Designing a minibinder against a Micromonospora DUF2795 protein

A lone tryptophan sits in a helix near the C-terminus of the target, a DUF2795 domain-containing protein from Micromonospora. Around it lies a mixed surface of hydrophobic and charged side chains, which a 92-residue minibinder meets mainly with its fifth helix.

Target sequence: MATLVRQATPTSAHPPPTRAEKTLMTVTRTELAVHVEAAFTTGPATRDRILAHAAGSHARPEIIAVLQALPDKPYPTIRNLWYELGHVPIGS

Starting binder: SSLRDKRVIKRLLKNIDRQIRLIDKNGLPKSAKKLAKLAKKLLKAVAKDPKKAKKLAKNKLVKDLYVDDKMSAEDLANTAITMFAVVRRAAQ

In silico complex, binder last:
């Protein structure tokens, strides 16, 4: 007796976000820069120092999450930071 | 999205113009207005005149930015984003 196991896969249909919702959720380098550039005014910055500046400027949780995912190493300049964030869209 | 995308550049230019108006309204330093105008010139130059873009990126108003002759168009655009972030922070 061969029993065909039919597994009911739940259909997950996520409507695409609206333009306004996408903008609110999407992290961009333009927004990140507002929160992090000051961390480099005295020289190199660690990930923790970048996070401290972002928290101090009231960065939203999505910004904090992107910064928390950074490699835990010193960043000699903000250019080094941008190299790690090449996957993040530029934005407006 | 790449800063070579003209639509991204157009949106960034509109945001820079808005920030210039806010600088005047909020009574912020004229050096922030000068930096915003420089970032505007840099963004315009990135796609059209790479030699001009490299000269603009070396401006002393943005310390420790980018004396490397090997800077890509993306490096120059990230420089403009960083300059814009300094302006936005000053406007807050």
């Amino acid at each position: 007796m061969a029993t065909l196991v039919r597994q009911a896969t739940p259909t997950s249909a996520h409507p695409p976000p609206t333009r306004a919702e996408k903008t609110l959720m999407t992290v961009t380098r333009t927004e990140l820069a507002v929160h992090v550039e000051a961390a480099f005014t005295t020289g190199p910055a660690t990930r923790d120092r970048i996070l401290a500046h972002a928290a101090g400027s009231h960065a939203r949780p999505e910004i904090i999450a992107v910064l928390q995912a950074l490699p835990d190493k010193p960043y000699p300049t903000i250019r080094n930071l941008w190299y790690e964030l090449g996957h993040v869209p530029i934005g407006s | 999205s790449s800063l070579r995308d003209k639509r991204v550049i157009k949106r960034l230019l509109k945001n820079i113009d808005r920030q210039i108006r806010l600088i005047d309204k909020n009574g912020l330093p004229k050096s922030a207005k000068k930096l915003a105008k420089l970032a505007k010139k840099l963004l315009k130059a990135v796609a059209k005149d790479p030699k001009k873009a490299k000269k603009l990126a070396k401006n002393k108003l943005v310390k420790d930015l980018y004396v490397d002759d090997k800077m890509s168009a993306e490096d120059l655009a990230n420089t403009a984003i960083t300059m814009f972030a300094v302006v936005r922070r000053a406007a807050q």

Every structure and every change in binding here is computed rather than measured. Each design is compared with the parent sequence, the best so far, and its mutations carry forward only if it does better. Target residues are labelled as such; all others belong to the binder.

We begin with Ser1Asp+Met71Leu+Asp75Tyr. Loop residues Ser1 and Met71 graze target Ile90 and Arg79 respectively, while Asp75, on helix 5, forms a salt bridge with target Arg79 and a hydrogen bond with target Tyr83. The variant behaves in prediction as a severely compromised binder. No reliable pose emerges, so its new contacts are unknown. Losing the acid beside an arginine may contribute, but three simultaneous mutations cannot be judged separately.

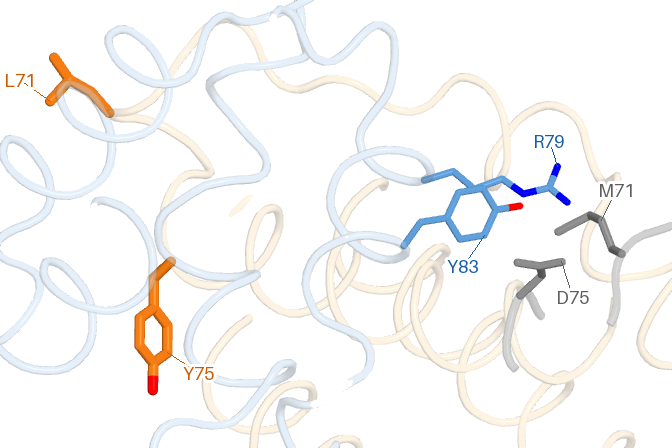
Asp75Tyr and Met71Leu overlaid on the parent pose near target Arg79 and Tyr83, with old side chains gray, new ones orange and target residues blue. These views use one predicted model apiece and draw its polar contacts as dashes; the text counts only contacts that most of the models share.

In Leu12Val+Ile81Asn+Arg88Ile, the original Leu12 of helix 1 rests against target Thr30 and Ser92. On helix 5, Ile81 meets target Thr30 and Ile90, and Arg88 meets target Val34. With these mutations, predicted affinity falls steeply. The binder cannot be placed with confidence, perhaps partly because a polar amide is a poor substitute for isoleucine in a hydrophobic contact.

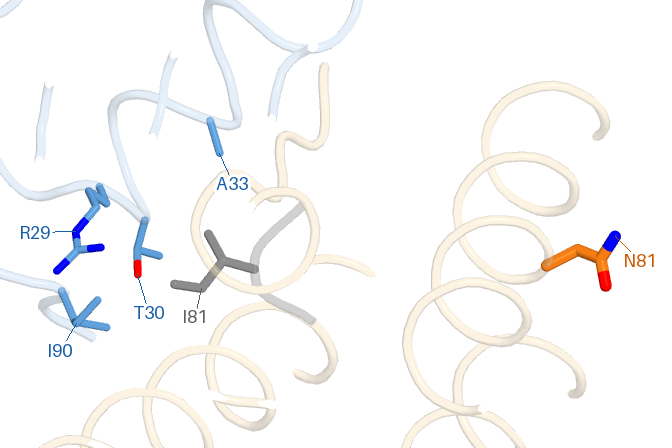
Ile81Asn overlaid near target Thr30 and Ile90.

Met71Arg+Phe84Leu+Arg89Pro changes the methionine grazing target Arg79, the ring lying on target Thr30, and the arginine that pairs with target Glu37 and touches target Ala38. Binding is expected to decrease sharply. The geometry is unresolved, but proline is a reasonable suspect: it removes a charge partner and lacks the backbone NH that helps hold a helix together.

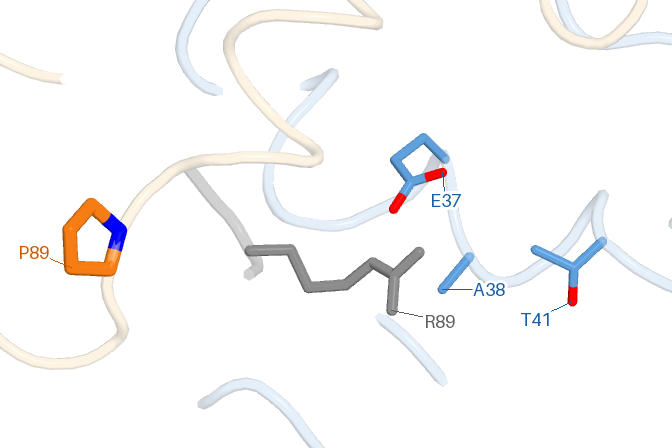
Arg89Pro overlaid near target Glu37 and Ala38.

Asn78Gln+Ile81Asn+Ala85Met runs along one face of helix 5. Asn78 hydrogen-bonds to target Arg29 and leans on target Trp82, Ile81 covers target Thr30 and Ile90, and Ala85 nestles against target Ala33, Val34 and Glu37. This variant is modelled as a much poorer binder. It finds no dependable pose, and methionine may be too long for a space fitted to a methyl group.

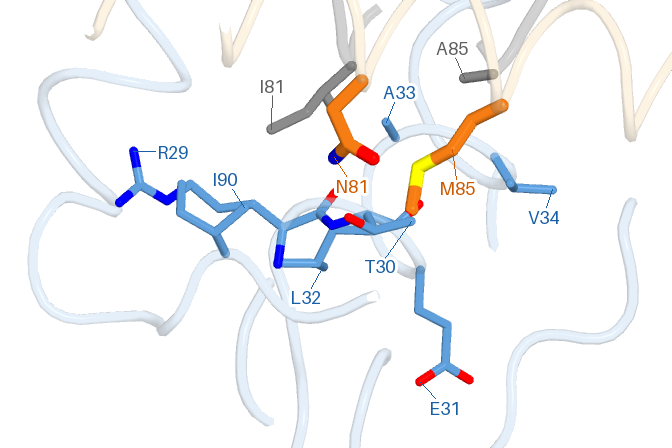
Ala85Met and Ile81Asn overlaid near target Thr30, Ala33, Val34 and Ile90.

Leu12Gln+Thr82Trp+Ala85Val revisits the leucine on target Thr30 and the alanine on target Ala33. It also replaces Thr82, which touches target Ile78 and hydrogen-bonds to target Trp82. Computed affinity drops a long way. With no trustworthy complex to inspect, we can only infer that extra bulk at positions 82 and 85 holds the helix off the target.

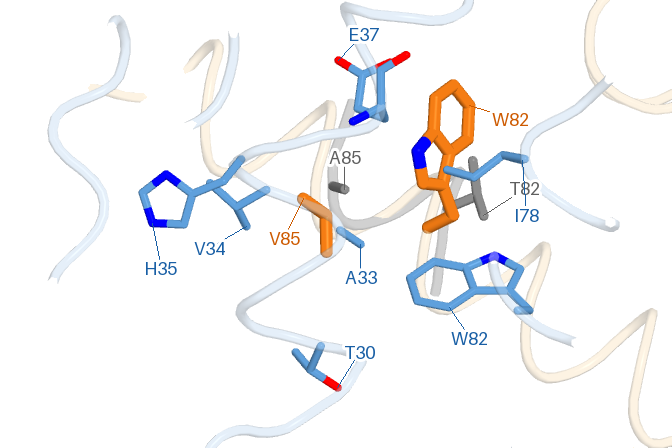
Thr82Trp and Ala85Val overlaid near target Ala33, Ile78 and Trp82.

Leu3Ser+Tyr66Asp+Thr82Asp alters a helix 1 contact with target Ile90, a loop contact with target Arg79, and the threonine beside target Ile78 and Trp82. Binding is expected to fall far below that of the parent sequence. The pose is uncertain. One possible cost is pressing aspartate 82 against a hydrophobic patch, since a charge gives up its surrounding water reluctantly.

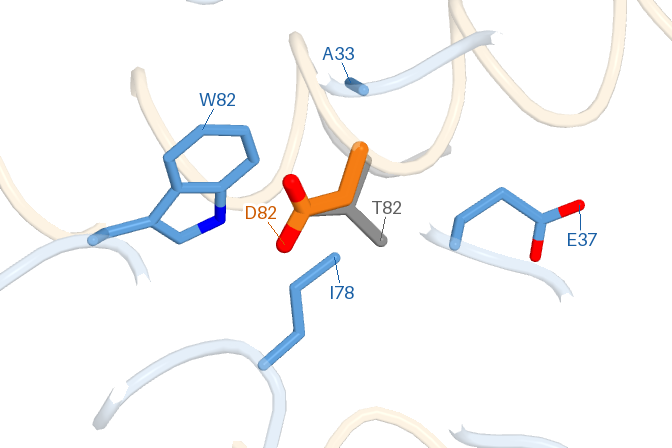
Thr82Asp overlaid near target Glu37, Ile78 and Trp82.

Asp75Phe+Ile81Asp+Ala85Phe replaces the acid paired with target Arg79, the isoleucine on target Ile90 and the alanine on target Ala33. The prediction is a badly weakened binder, with no settled placement. Each mutation has a plausible cost: a salt bridge removed, a charge put into a hydrophobic contact, and a ring put where a methyl fits.

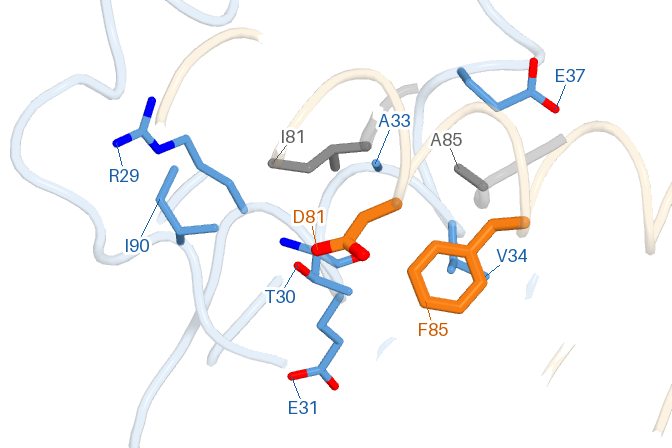
Ala85Phe and Ile81Asp overlaid near target Thr30, Ala33 and Ile90.

Glu74Ile+Asp75Met+Ala85Leu exchanges neighboring acids, which pair with target Arg29 and Arg79 respectively, along with the alanine facing target Ala33. Modelled affinity falls heavily, and no new contacts can be assigned. Hydrophobic side chains cannot balance an arginine's charge, which may compound any crowding from leucine 85.

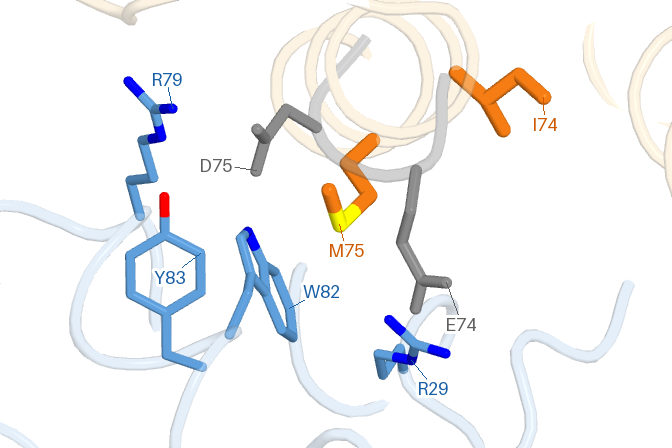
Asp75Met and Glu74Ile overlaid near target Arg29, Arg79 and Tyr83.

In Glu74Arg+Ile81Arg+Val86Ile, the outgoing residues are the partner of target Arg29, the isoleucine on target Thr30 and Ile90, and a helix 5 valine against target Glu37. A large decrease in binding is expected. No convincing complex forms in the prediction, possibly because two added positive charges near target Arg29 turn attraction into repulsion.

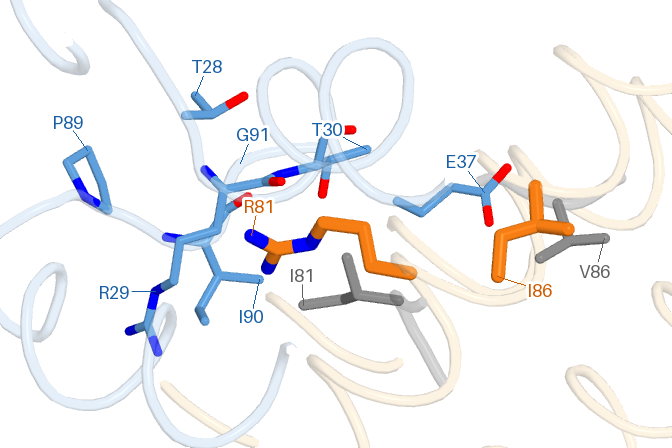
Ile81Arg and Val86Ile overlaid near target Arg29, Glu37 and Ile90.

Thr82Met+Val86Tyr+Arg89Tyr changes the threonine bonded to target Trp82 and two neighbors of target Glu37, one touching it and one forming a salt bridge. This variant is computed to be a far weaker binder. Its position is undetermined, but it gives up two polar pairings while adding bulk to the contact face, and either could matter.

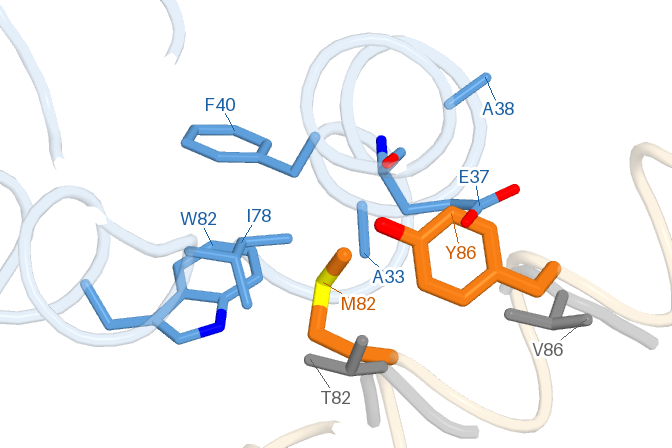
Thr82Met and Val86Tyr overlaid near target Glu37, Ile78 and Trp82.

With Ser1Arg+Arg11Glu+Ala85Lys, the affected contacts are Ser1's light touch on target Ile90, Arg11's on target Ser92, and Ala85's on target Ala33, Val34 and Glu37. Predicted affinity plunges, leaving no clear pose. Every replacement of Ala85 so far is larger, which suggests a size limit, although other mutations always accompany it.

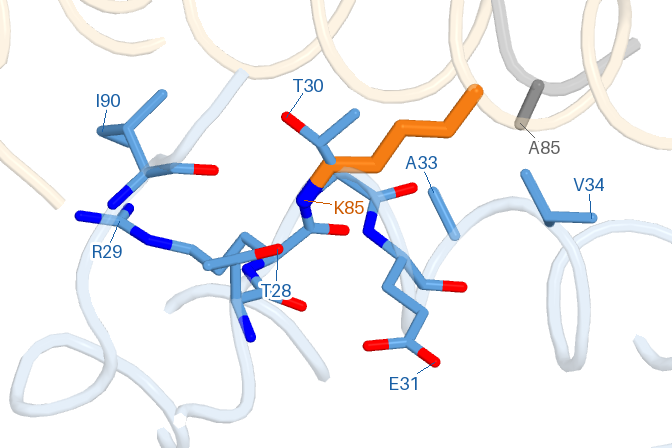
Ala85Lys overlaid near target Thr30, Ala33 and Val34.

Ser1Asn+Thr82Asp+Val86Ile modifies the serine brushing target Ile90, the threonine against target Ile78 and Trp82, and the valine on target Glu37. Binding is expected to decrease greatly, and the new contacts are unreliable. The mutations at positions 1 and 86 are chemically mild, so suspicion falls on aspartate 82, without proof.

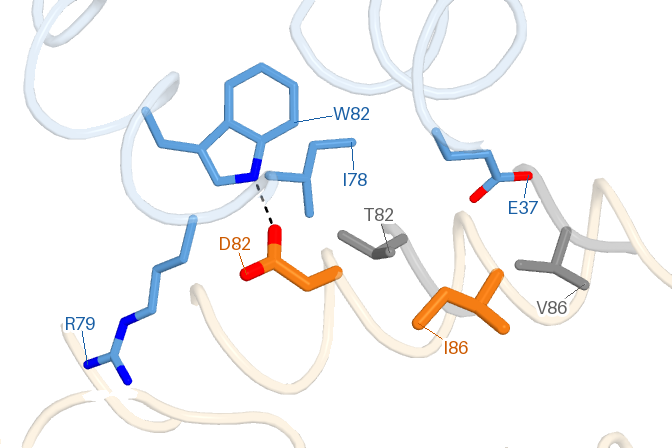
Thr82Asp and Val86Ile with target Glu37, Ile78 and Trp82.

Next comes Leu13Lys+Asn15Asp+Tyr66Ala. In helix 1, Leu13 has no lasting target contact and Asn15 hydrogen-bonds to the backbone of target Ser92; Tyr66 lies against target Arg79. The variant is predicted to bind much less well. It has no credible pose, and the contacts do not single out a cause. Lysine 13 might disturb the binder's own fold.

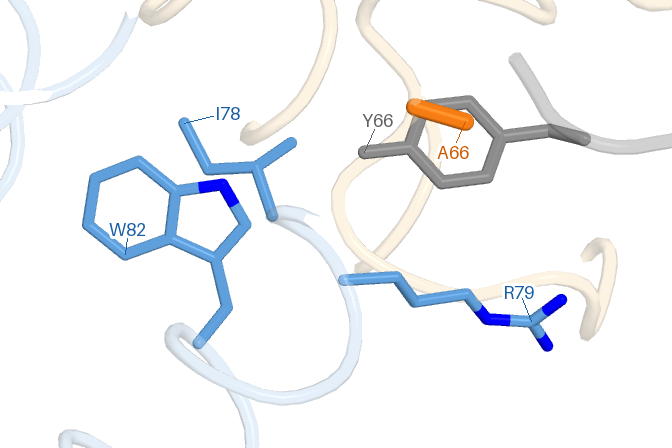
Tyr66Ala overlaid near target Ile78, Arg79 and Trp82.

Ala85Asn+Val86Asn+Arg88Gln puts amides in place of three residues that together cover target Ala33, Val34 and Glu37. Through these mutations, computed affinity falls sharply. No bound arrangement stands out. Amides need hydrogen-bond partners to repay the water they shed, and this closely fitted stretch may offer too few.

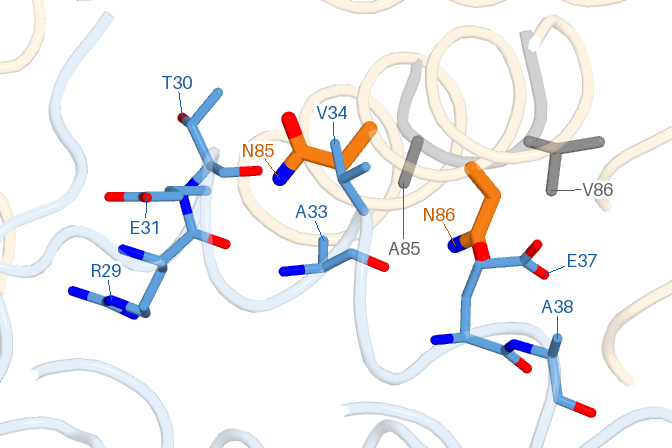
Val86Asn and Ala85Asn overlaid near target Ala33, Val34 and Glu37.

Asn15His+Leu65Trp+Tyr66Trp replaces the asparagine bonded to target Ser92 and two loop residues, Leu65 skimming target Ile78 and Tyr66 resting on target Arg79. Binding is expected to be far weaker than the parent sequence's. The complex is poorly defined, and adjacent tryptophans may be more than this loop can accommodate.

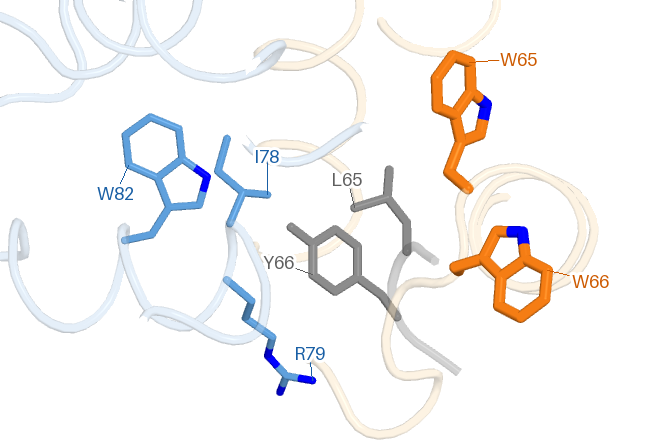
Tyr66Trp and Leu65Trp overlaid near target Ile78, Arg79 and Trp82.

Val8Phe+Glu74Thr+Ala85Tyr changes a helix 1 valine touching target Ile90, the acid paired with target Arg29, and the alanine on target Ala33. The modelled result is a heavily compromised binder without a secure pose. Crowding at position 85 again fits, as does the loss of the salt bridge.

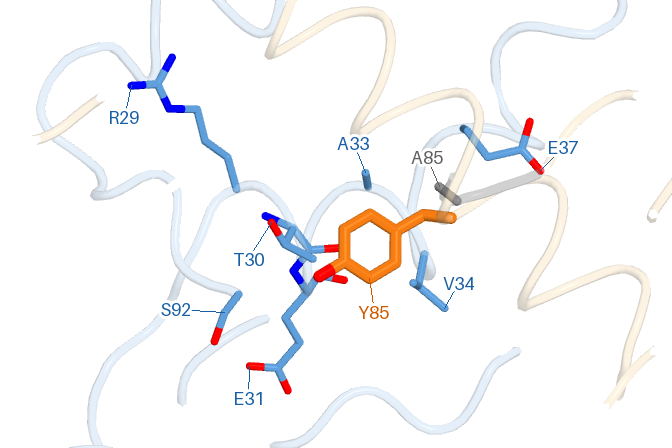
Ala85Tyr overlaid near target Ala33, Val34 and Glu37.

In Leu3Val+Asp68Gln+Asn78Tyr, the original Leu3 touches target Ile90, the loop residue Asp68 pairs with target Arg79, and Asn78 links target Arg29 and Trp82. Predicted affinity falls a long way, so the starting binder remains the parent sequence. The new contacts are uncertain, but tyrosine may be too large to take over asparagine's hydrogen bond.

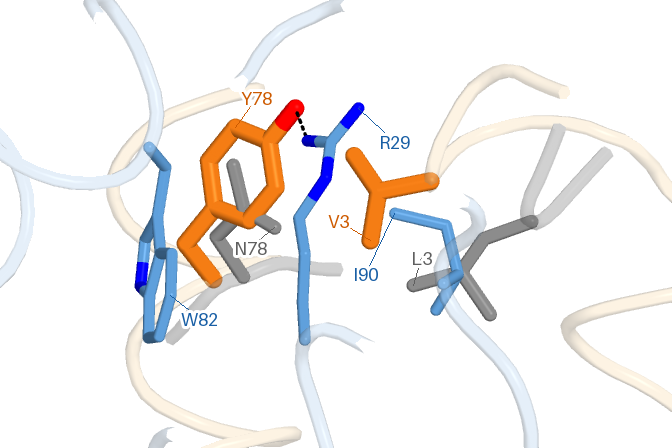
Asn78Tyr and Leu3Val with target Arg29, Trp82 and Ile90.

Leu61Met+Tyr66Val+Met83Gly replaces the tyrosine on target Arg79 and two residues with no consistent target contact, Leu61 in helix 4 and Met83 in helix 5. Binding is expected to increase greatly, and this design becomes the parent sequence. The pose shifts. Met61 now lies against target Glu37, Phe40 and Ile78, Val66 only grazes target Arg79, and Gly83 has no regular partner on the target.

Helix 2 also joins in: Ser31 hydrogen-bonds to the backbone of target Gly91 and touches target Ser92, while Leu35 meets target Thr30. In exchange, Arg11 and Asn15 let go of target Ser92, and Ala85 leaves target Val34. Unbranched methionine may reach a patch that leucine cannot, and smaller residues at 66 and 83 may let the helices resettle, but the credit belongs to the three mutations together.

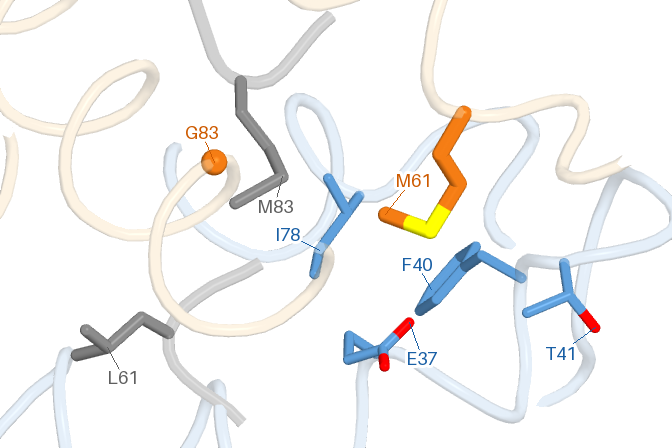
Leu61Met and Met83Gly near target Glu37, Phe40 and Ile78, with the old binder overlaid on the new pose.

Ala57Ser+Lys58Ser+Met61Gln changes two helix 3 residues that make no sustained target contact, along with the methionine on target Glu37, Phe40 and Ile78. The variant behaves in prediction as an improved binder and becomes the parent sequence. Gln61 keeps the contact with target Phe40, gives up target Ile78, and hydrogen-bonds to both the side chain and backbone of target Glu37. Ser58 brushes target Thr41, and Ser57 stays out of the interface. Glutamine probably helps by combining a methionine-like reach with a polar tip, though the serines may contribute.

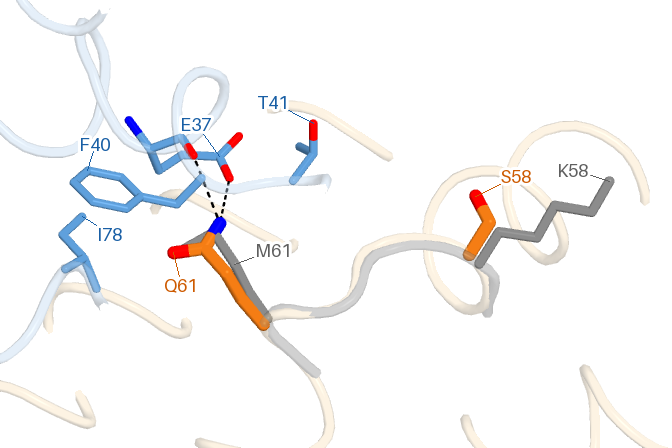
Met61Gln and Lys58Ser with target Glu37, Phe40 and Thr41.

This is the best design overall. It carries Ala57Ser+Lys58Ser+Leu61Gln+Tyr66Val+Met83Gly and is predicted to bind far better than the start, through a confidently modelled interface.

Final binder: SSLRDKRVIKRLLKNIDRQIRLIDKNGLPKSAKKLAKLAKKLLKAVAKDPKKAKKLSSNKQVKDLVVDDKMSAEDLANTAITGFAVVRRAAQ

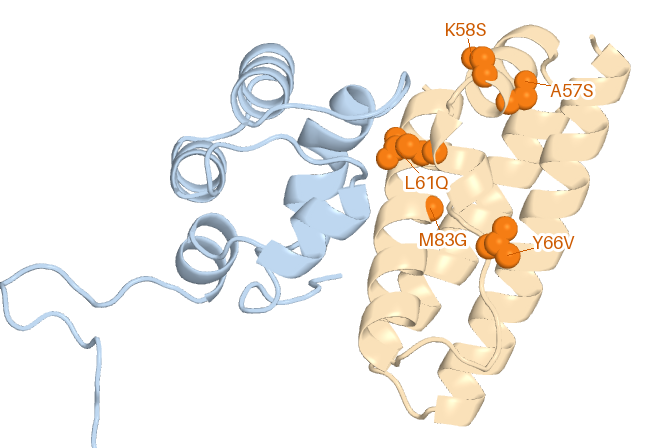
The final complex, with the target pale blue, the binder pale orange and side chains that differ from the start as orange spheres.

For this target, the predictions favor a closely fitted helix 5 with charge partners at both ends: Glu74 for target Arg29 and Arg89 for target Glu37. Between them, compact polar side chains make hydrogen bonds, Asp75 to target Tyr83, Asn78 to target Arg29, and Thr82 to target Trp82. Hydrophobic Ile81 covers target Arg29, Trp82 and Ile90, Phe84 rests on target Thr30, and small Ala85 sits against target Ala33. Val86 and Arg88 complete that face, against target Glu37 and Val34 respectively.

They also favor support from outside that helix. Position 61 appears to suit a long, unbranched side chain that reaches target Phe40, preferably with an amide for target Glu37. Nearby, Asn59 hydrogen-bonds to the same glutamate, Lys60 to the backbone of target Thr41 and Thr42, and the backbone of Asp64 to target Arg79. Ser31 and Leu35 add contacts from helix 2, while position 66 need not be aromatic.

The predictions disfavor designs with added bulk at 78, 82 or 85, a polar or charged residue at 81, an acid at 82, or replacements of the charged residues at 74, 75 and 89. Because the mutations always come in groups, these are inferences from shared patterns. What they favor is keeping the contact face of helix 5 intact and building new contacts beside it.